# Fitting a helical minibinder to ribonuclease VapC

The site on ribonuclease VapC poses a problem of mixed chemistry. Nonpolar side chains from its helices lie among charged groups and exposed loop backbone, so a binder must cover the hydrocarbon while compensating any polar group that it deprives of water. Here a 67-residue minibinder meets that surface mainly through its second helix.

Target sequence: MRADAFVDTNILLYAISTAPEEAARKQRAREILAQPDWGLSIQVLQEFYVNATRPPQPAMRHEDAEAAIRQLLLRPVADNNAALLLDALRLKARYQLSYWDAAIVAAAVQLGASVLYSEDLQDGQEIEGVTVVNPFPKA

Starting binder sequence: MSRRRRRRRRRRRLEREAEIVEEAMEEVEEKIKENAGNKEVVRRLIYIAFMLYLKYSTLKAKIKRLE

Co-folded model of the target and the binder:
């Protein structure tokens, strides 16, 4: 299944934030998620679960996080398999990324995305047809 | 009924559903504003809003595939 855009984990986490200082990021994340054209990966879903349910003050209970994940699985999702691992290793070496960043980029490439929405990767970097876009205002 | 007519009927049904979800999104956002001083209520409303945004996005993706 293909997607025009890929969302990194922080997009999901900002969308459920209650922190007042994150209000602008929350609004922008929600605008991205309301669009029809985005996908994600198993890694993003796993990171979302862990962070959303993190004690002592989780944003979501276990059952709410599971329900959200079941809905997120209706989107295009890059599987976490040997092909993704090998793509990530290649991208890590070529672009000097951390493994986990390389796996996110590999997933975006695998879905055929032209845009990867990420706060953490270098804004404007182009990797194999994917352009990294930091959608949040600069501090 | 032809394949083209069945596709148009399905698209219209999804469009009606998306309108209902969009109205619910607007209502929940207003309730968040109304309840801003109650952290527990806001947390529940934010979860509901997130689920509605995901539903809306899925509906829009289905509609786009029928165009």

All structures and binding changes described here are computational predictions, not experimental observations. Each design makes replacements in the incumbent, the best binder so far, which at first is the starting sequence.

## The contact face of helix 2

The first design combines A49V and S57V and is predicted to bind far worse. Binder Ala49 has no steady target contact, whereas Ser57 hydrogen-bonds to target Trp38, Arg75 and the backbone of Gln35. Valine lacks the hydroxyl for such bonds. That is a plausible cause, but the variant cannot be placed reliably on the target, and the two effects cannot be separated.

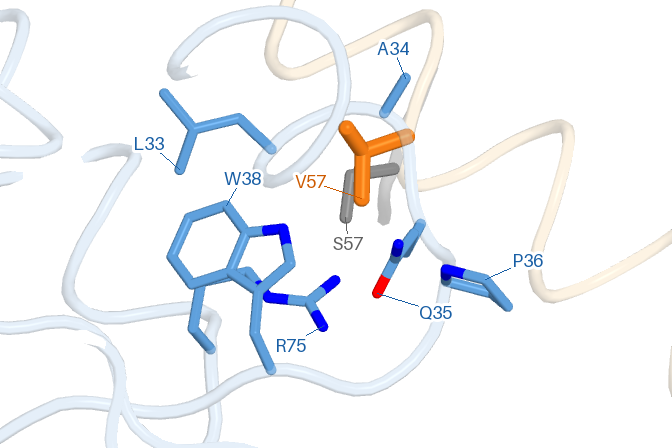
The S57V replacement, with the old side chain in gray, the new one in orange and target residues, including Gln35, Trp38 and Arg75, in blue. Throughout, dashed lines are the polar contacts of just the one model drawn; the text follows the consensus of the predictions, so the two can differ.

With Y47F and L54F, predicted binding is reduced. In the incumbent, Tyr47 rests against target Asp64, and Leu54 fits among target Trp38, Gln71 and Leu72. Losing the tyrosine hydroxyl or fitting a rigid ring into the leucine's space could be costly, though the modelled arrangement is too uncertain to tell.

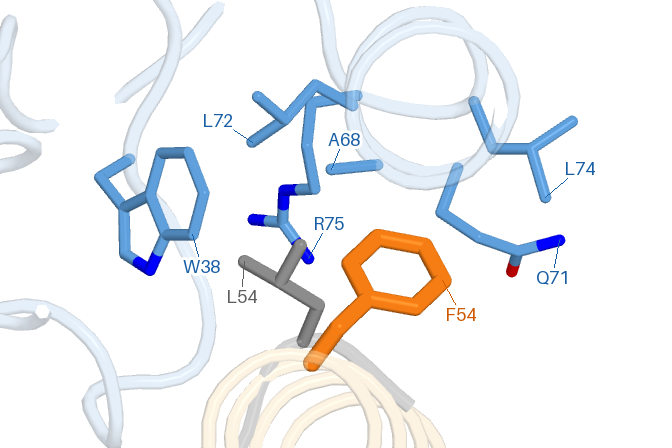
L54F beside target Trp38, Gln71 and Leu72.

The pair F50I and Y56I is computed to be highly unfavorable. Binder Phe50 occupies a nonpolar pocket formed by target Ala15, Ile16, Phe48, Met60 and Ala68, while binder Tyr56 covers target Ala34. Isoleucine is shorter and branches near the backbone, so it may not reach what the rings reach. No dependable complex emerges to check this.

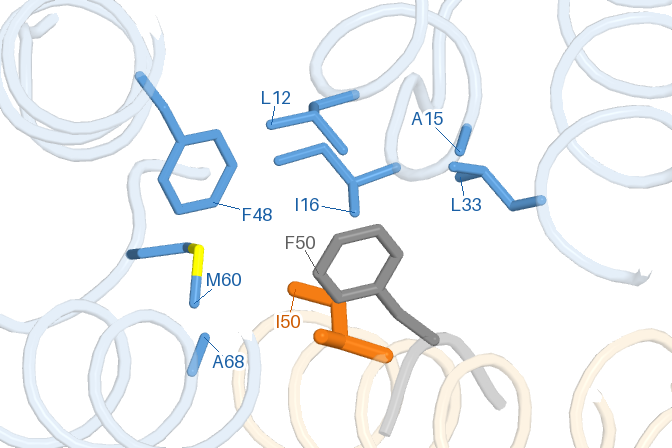
F50I among target Ala15, Ile16, Phe48 and Met60.

Together, Y47R and K64H are predicted to weaken binding greatly. The binder gives up the ring that lies against target Asp64 and the lysine that forms salt bridges with target Asp4 and Asp37. Histidine, being mostly neutral, is probably a poor substitute for that charge, but the new contacts are unresolved. The starting sequence remains the incumbent.

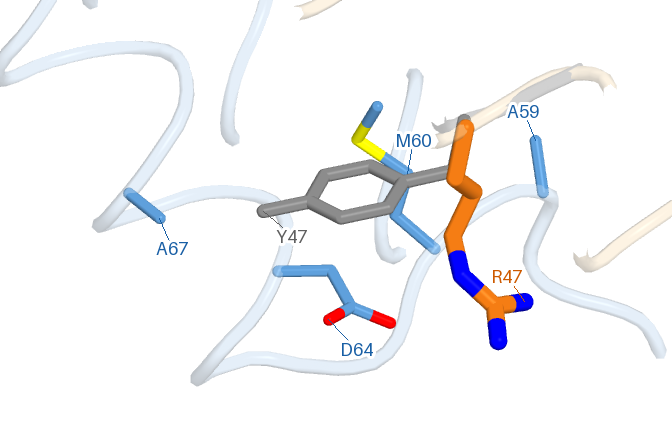
Y47R near target Met60, Asp64 and Ala67.

## The surface around target Leu74 and Trp38

The single replacement T58V is predicted to strengthen binding greatly. Binder Thr58 only grazes target Arg75, whereas Val58 settles against target Leu74. The two side chains have nearly the same shape, so exchanging a hydroxyl for a methyl probably helps by giving the leucine a nonpolar partner.

Neighboring contacts also adjust. Binder Tyr47 gains a hydrogen bond to the backbone of target Asp64, and binder Ser57 gains contact with target Ala34 while losing its bond to Arg75. This design becomes the incumbent.

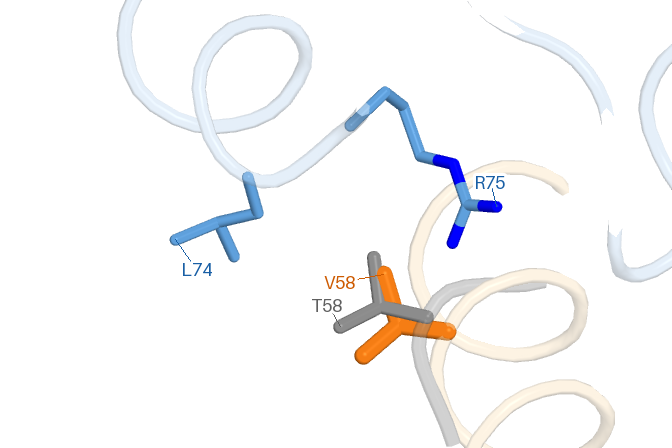
T58V next to target Leu74 and Arg75.

A design carrying Y53K and V58E is predicted to bind much worse. Binder Tyr53 lies across target Arg30 and Ala34, while the lysine touches Leu33 and Ala34 instead. Binder Glu58 hydrogen-bonds to target Gln71 but brings a charge alongside Leu74. Either the loss of aromatic surface or the cost of partly dehydrating a carboxylate could outweigh the new bond.

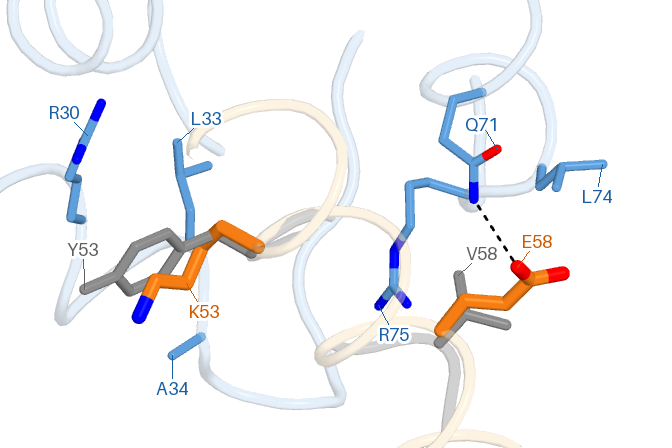
Y53K and V58E with target Arg30, Ala34, Gln71 and Leu74.

Predicted binding is sharply reduced by L54M with Y56L. Binder Met54 keeps the leucine's partners and adds target Leu33, and binder Leu56 still meets target Ala34, so the local contacts do not explain the result. Further along the helix, Tyr47 loses its contact with target Met60 and its bond to the Asp64 backbone, which may signal a poorer overall fit.

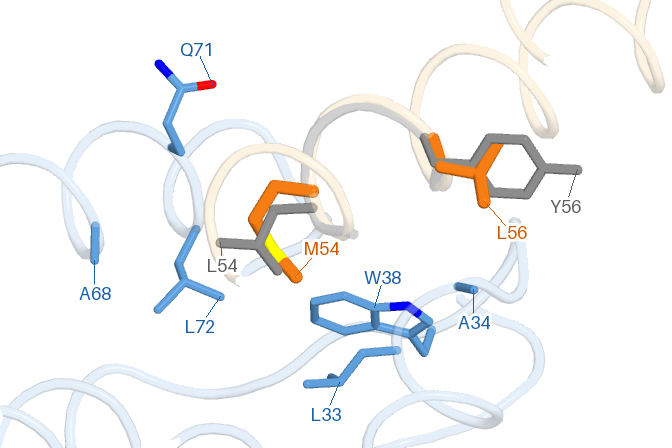
L54M and Y56L facing target Leu33, Ala34, Trp38 and Leu72.

## The flanks of the site

The charge reversal R44E is computed to be unfavorable. Binder Arg44, early in helix 2, forms a salt bridge with target Asp64, and glutamate puts a negative charge near that same carboxylate. With no other replacement involved, the switch from attraction to repulsion is the likely cause.

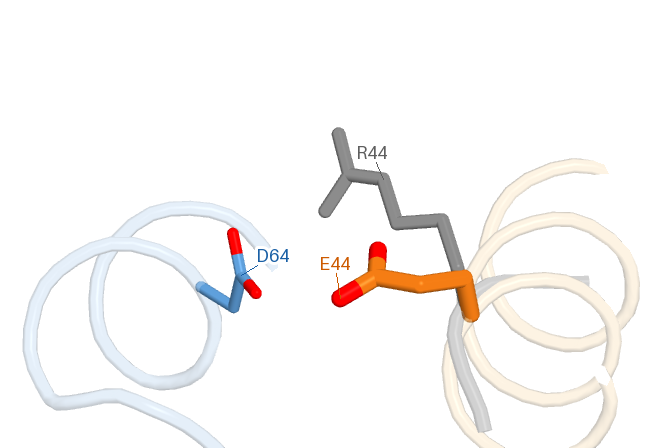
R44E opposite target Asp64.

Combining K55I with A61H is predicted to weaken binding substantially. Binder position 55 only brushes target Gln71 with either side chain. Binder His61 retains the alanine's contact with target Pro36 and adds a hydrogen bond to its backbone. Elsewhere, binder Ser57 gains bonds to target Arg75, while binder Tyr47 loses its bond to target Asp64. These contacts offer no clear reason for so large a decline.

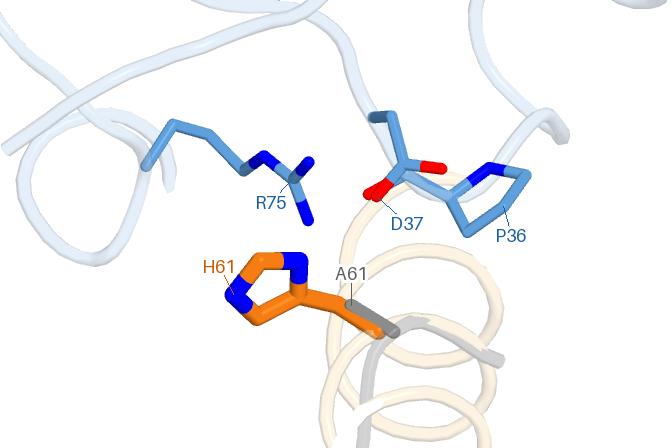
A61H beside target Pro36, Asp37 and Arg75.

The design with I46V and K60P is predicted to bind far worse. In the incumbent, Ile46 touches target Ile16 and Thr18, and Lys60 leans on target Pro36. Valine shortens the first side chain, while proline removes a backbone NH that the helix needs for its own hydrogen bonding. Distortion of helix 2 is a reasonable suspicion, although there is no trustworthy model of this complex.

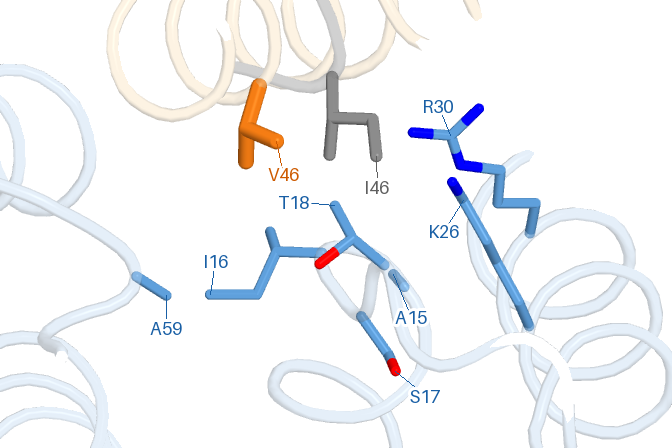
I46V near target Ile16, Thr18, Lys26 and Arg30.

## The pocket at target Ala15 and Ile16

On its own, F50G is computed to be very unfavorable. The incumbent's Phe50 reaches target Ala15, Ile16, Leu33, Phe48 and Met60, and with glycine the binder has no well-defined position on the target. The replacement probably both empties the pocket and loosens the helix.

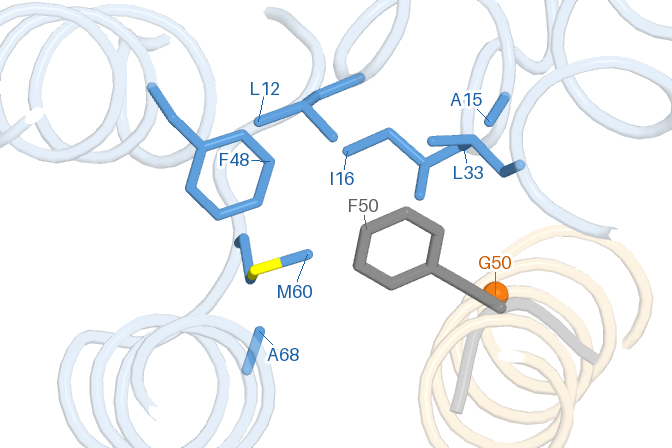
F50G amid target Ala15, Ile16, Leu33, Phe48 and Met60.

When Y47H accompanies F50Y, predicted binding is greatly reduced. Binder Tyr50 keeps the pocket contacts and adds a hydrogen bond to the backbone of target Leu12. Binder His47 still touches target Asp64 but loses the bond to its backbone and the contact with Met60. The penalty may come from the smaller ring at 47, from burying a hydroxyl at 50, or from both.

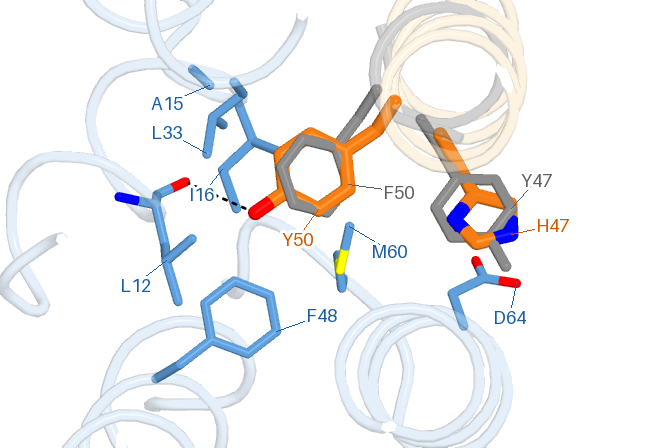
F50Y and Y47H with target Leu12, Ile16, Met60 and Asp64.

A design pairing F50L with K55I is predicted to bind worse. Of the phenylalanine's partners, binder Leu50 retains only target Ile16, and binder Ile55 loses the lysine's marginal contact with target Gln71. A salt bridge appears between binder Glu29 and target Lys26 but evidently does not compensate. Leucine may be too small for the pocket, though its effect is not isolated. The T58V design is still the incumbent.

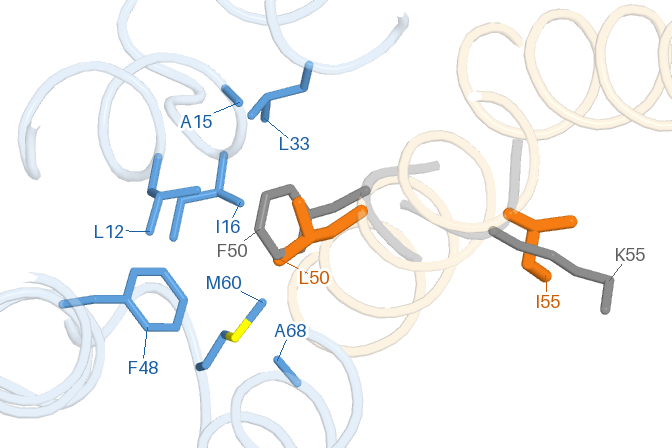
F50L and K55I, with target residues including Ala15, Ile16 and Phe48.

## The target helices bearing Arg30 and Gln71

With R10I and I46D, predicted binding is improved. Binder position 10, in helix 1, makes no steady target contact before or after. At binder position 46, nonpolar contact with target Ile16 and Thr18 gives way to salt bridges with target Lys26 and Arg30, and the aspartate's backbone also hydrogen-bonds to Arg30.

Pairing an acid with these basic side chains is the likelier source of the gain, although an indirect contribution from R10I cannot be excluded. Both replacements pass into the new incumbent.

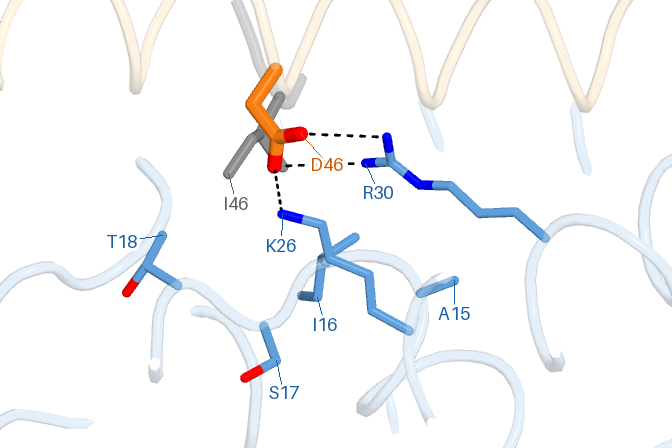
I46D near target Ile16, Thr18, Lys26 and Arg30.

The combination of Y47L and L54I is predicted to weaken binding. Binder Leu47 stays against target Asp64 but neither bonds to its backbone nor reaches Met60. Binder Ile54 keeps the leucine's partners and adds target Leu33, yet nearby binder Ser57 loses its bonds to target Gln35 and Trp38. The extra nonpolar contact seems insufficient to repay the lost hydrogen bonds.

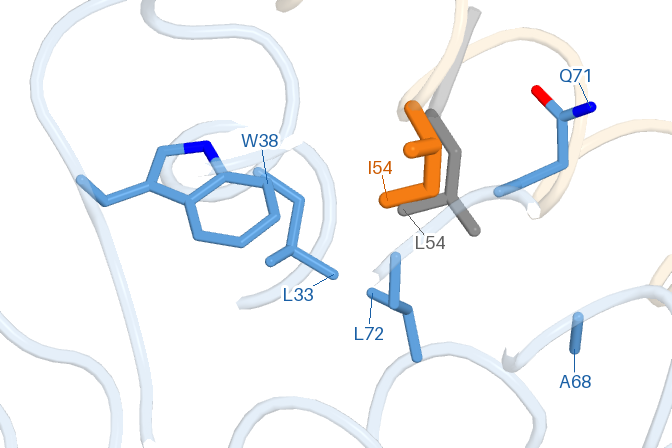
L54I among target Leu33, Trp38, Gln71 and Leu72.

After K55R, predicted binding is essentially unchanged, and the incumbent stays. Arginine, like lysine, only skims target Gln71. A replacement that preserves charge at such a peripheral position presumably alters little that the target can sense.

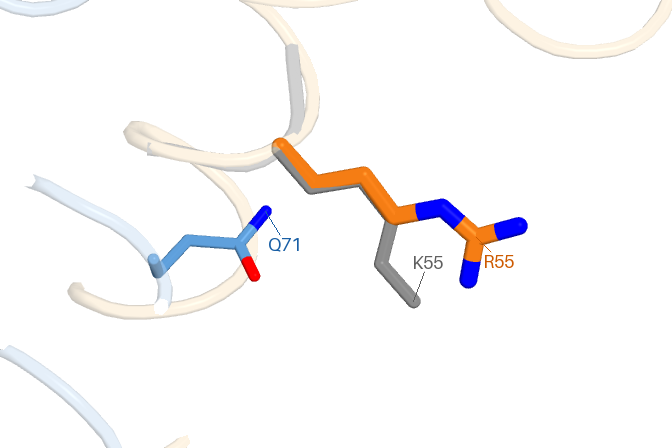
K55R beside target Gln71.

The design bearing A49L and K60R is predicted to bind better. Binder Leu49, like the alanine before it, makes only glancing contact with target Arg30. Binder Arg60 keeps the lysine's contact with target Pro36 and adds a hydrogen bond to the backbone of Ala34. A guanidinium group is well suited to an exposed carbonyl, so this bond may explain the gain, but A49L could also contribute. Both replacements are kept.

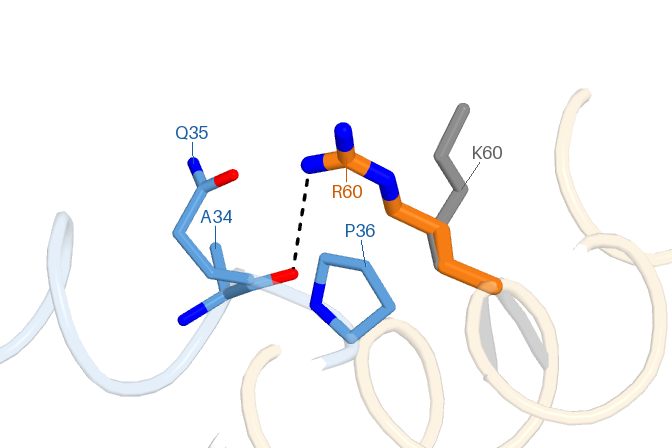
K60R alongside target Ala34, Gln35 and Pro36.

## The interface as a whole

This last incumbent is the best design overall. It carries R10I, I46D, A49L, T58V and K60R, has a confidently modelled interface, and is predicted to bind far better than the starting binder.

Final binder sequence: MSRRRRRRRIRRRLEREAEIVEEAMEEVEEKIKENAGNKEVVRRLDYILFMLYLKYSVLRAKIKRLE

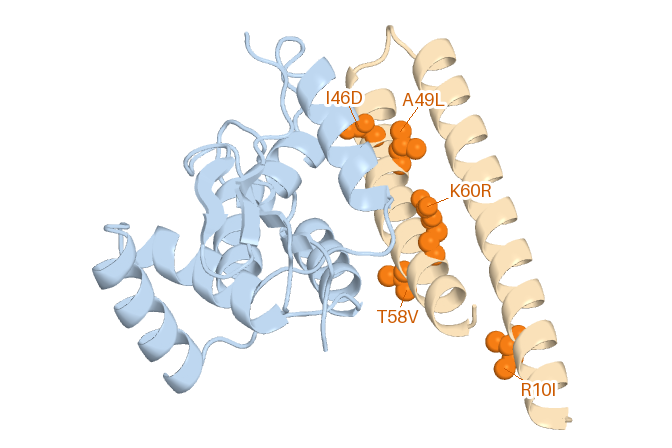
The final complex, with the target in pale blue, the binder in pale orange and the side chains that differ from the start as orange spheres.

The predictions favor a helix with a closely fitted nonpolar center. On the binder, that means phenylalanine at 50 for the pocket at target Ala15 and Ile16, leucine at 54 against target Trp38 and Leu72, and valine at 58 against target Leu74. Binder tyrosines at 47, 53 and 56 extend this surface, with Tyr47 also bonding to target backbone.

Around that center, they favor polar groups with specific partners. Binder Arg44 pairs with target Asp64, binder Asp46 with target Lys26 and Arg30, and binder Lys64 with target Asp4. A small hydroxyl side chain at binder position 57 and a long hydrogen-bond donor at 60 engage the target backbone from Leu33 to Gln35. The evidence is most direct at binder positions 44, 50 and 58, where single replacements change the outcome; the other preferences rest on paired replacements.

The predictions discourage an acid facing target Asp64, a smaller side chain at binder position 50 and, less certainly, a charge beside target Leu74 or a proline within helix 2. They also give little reason to pursue an extra contact at the expense of the hydrogen bonds made by binder Tyr47 and Ser57.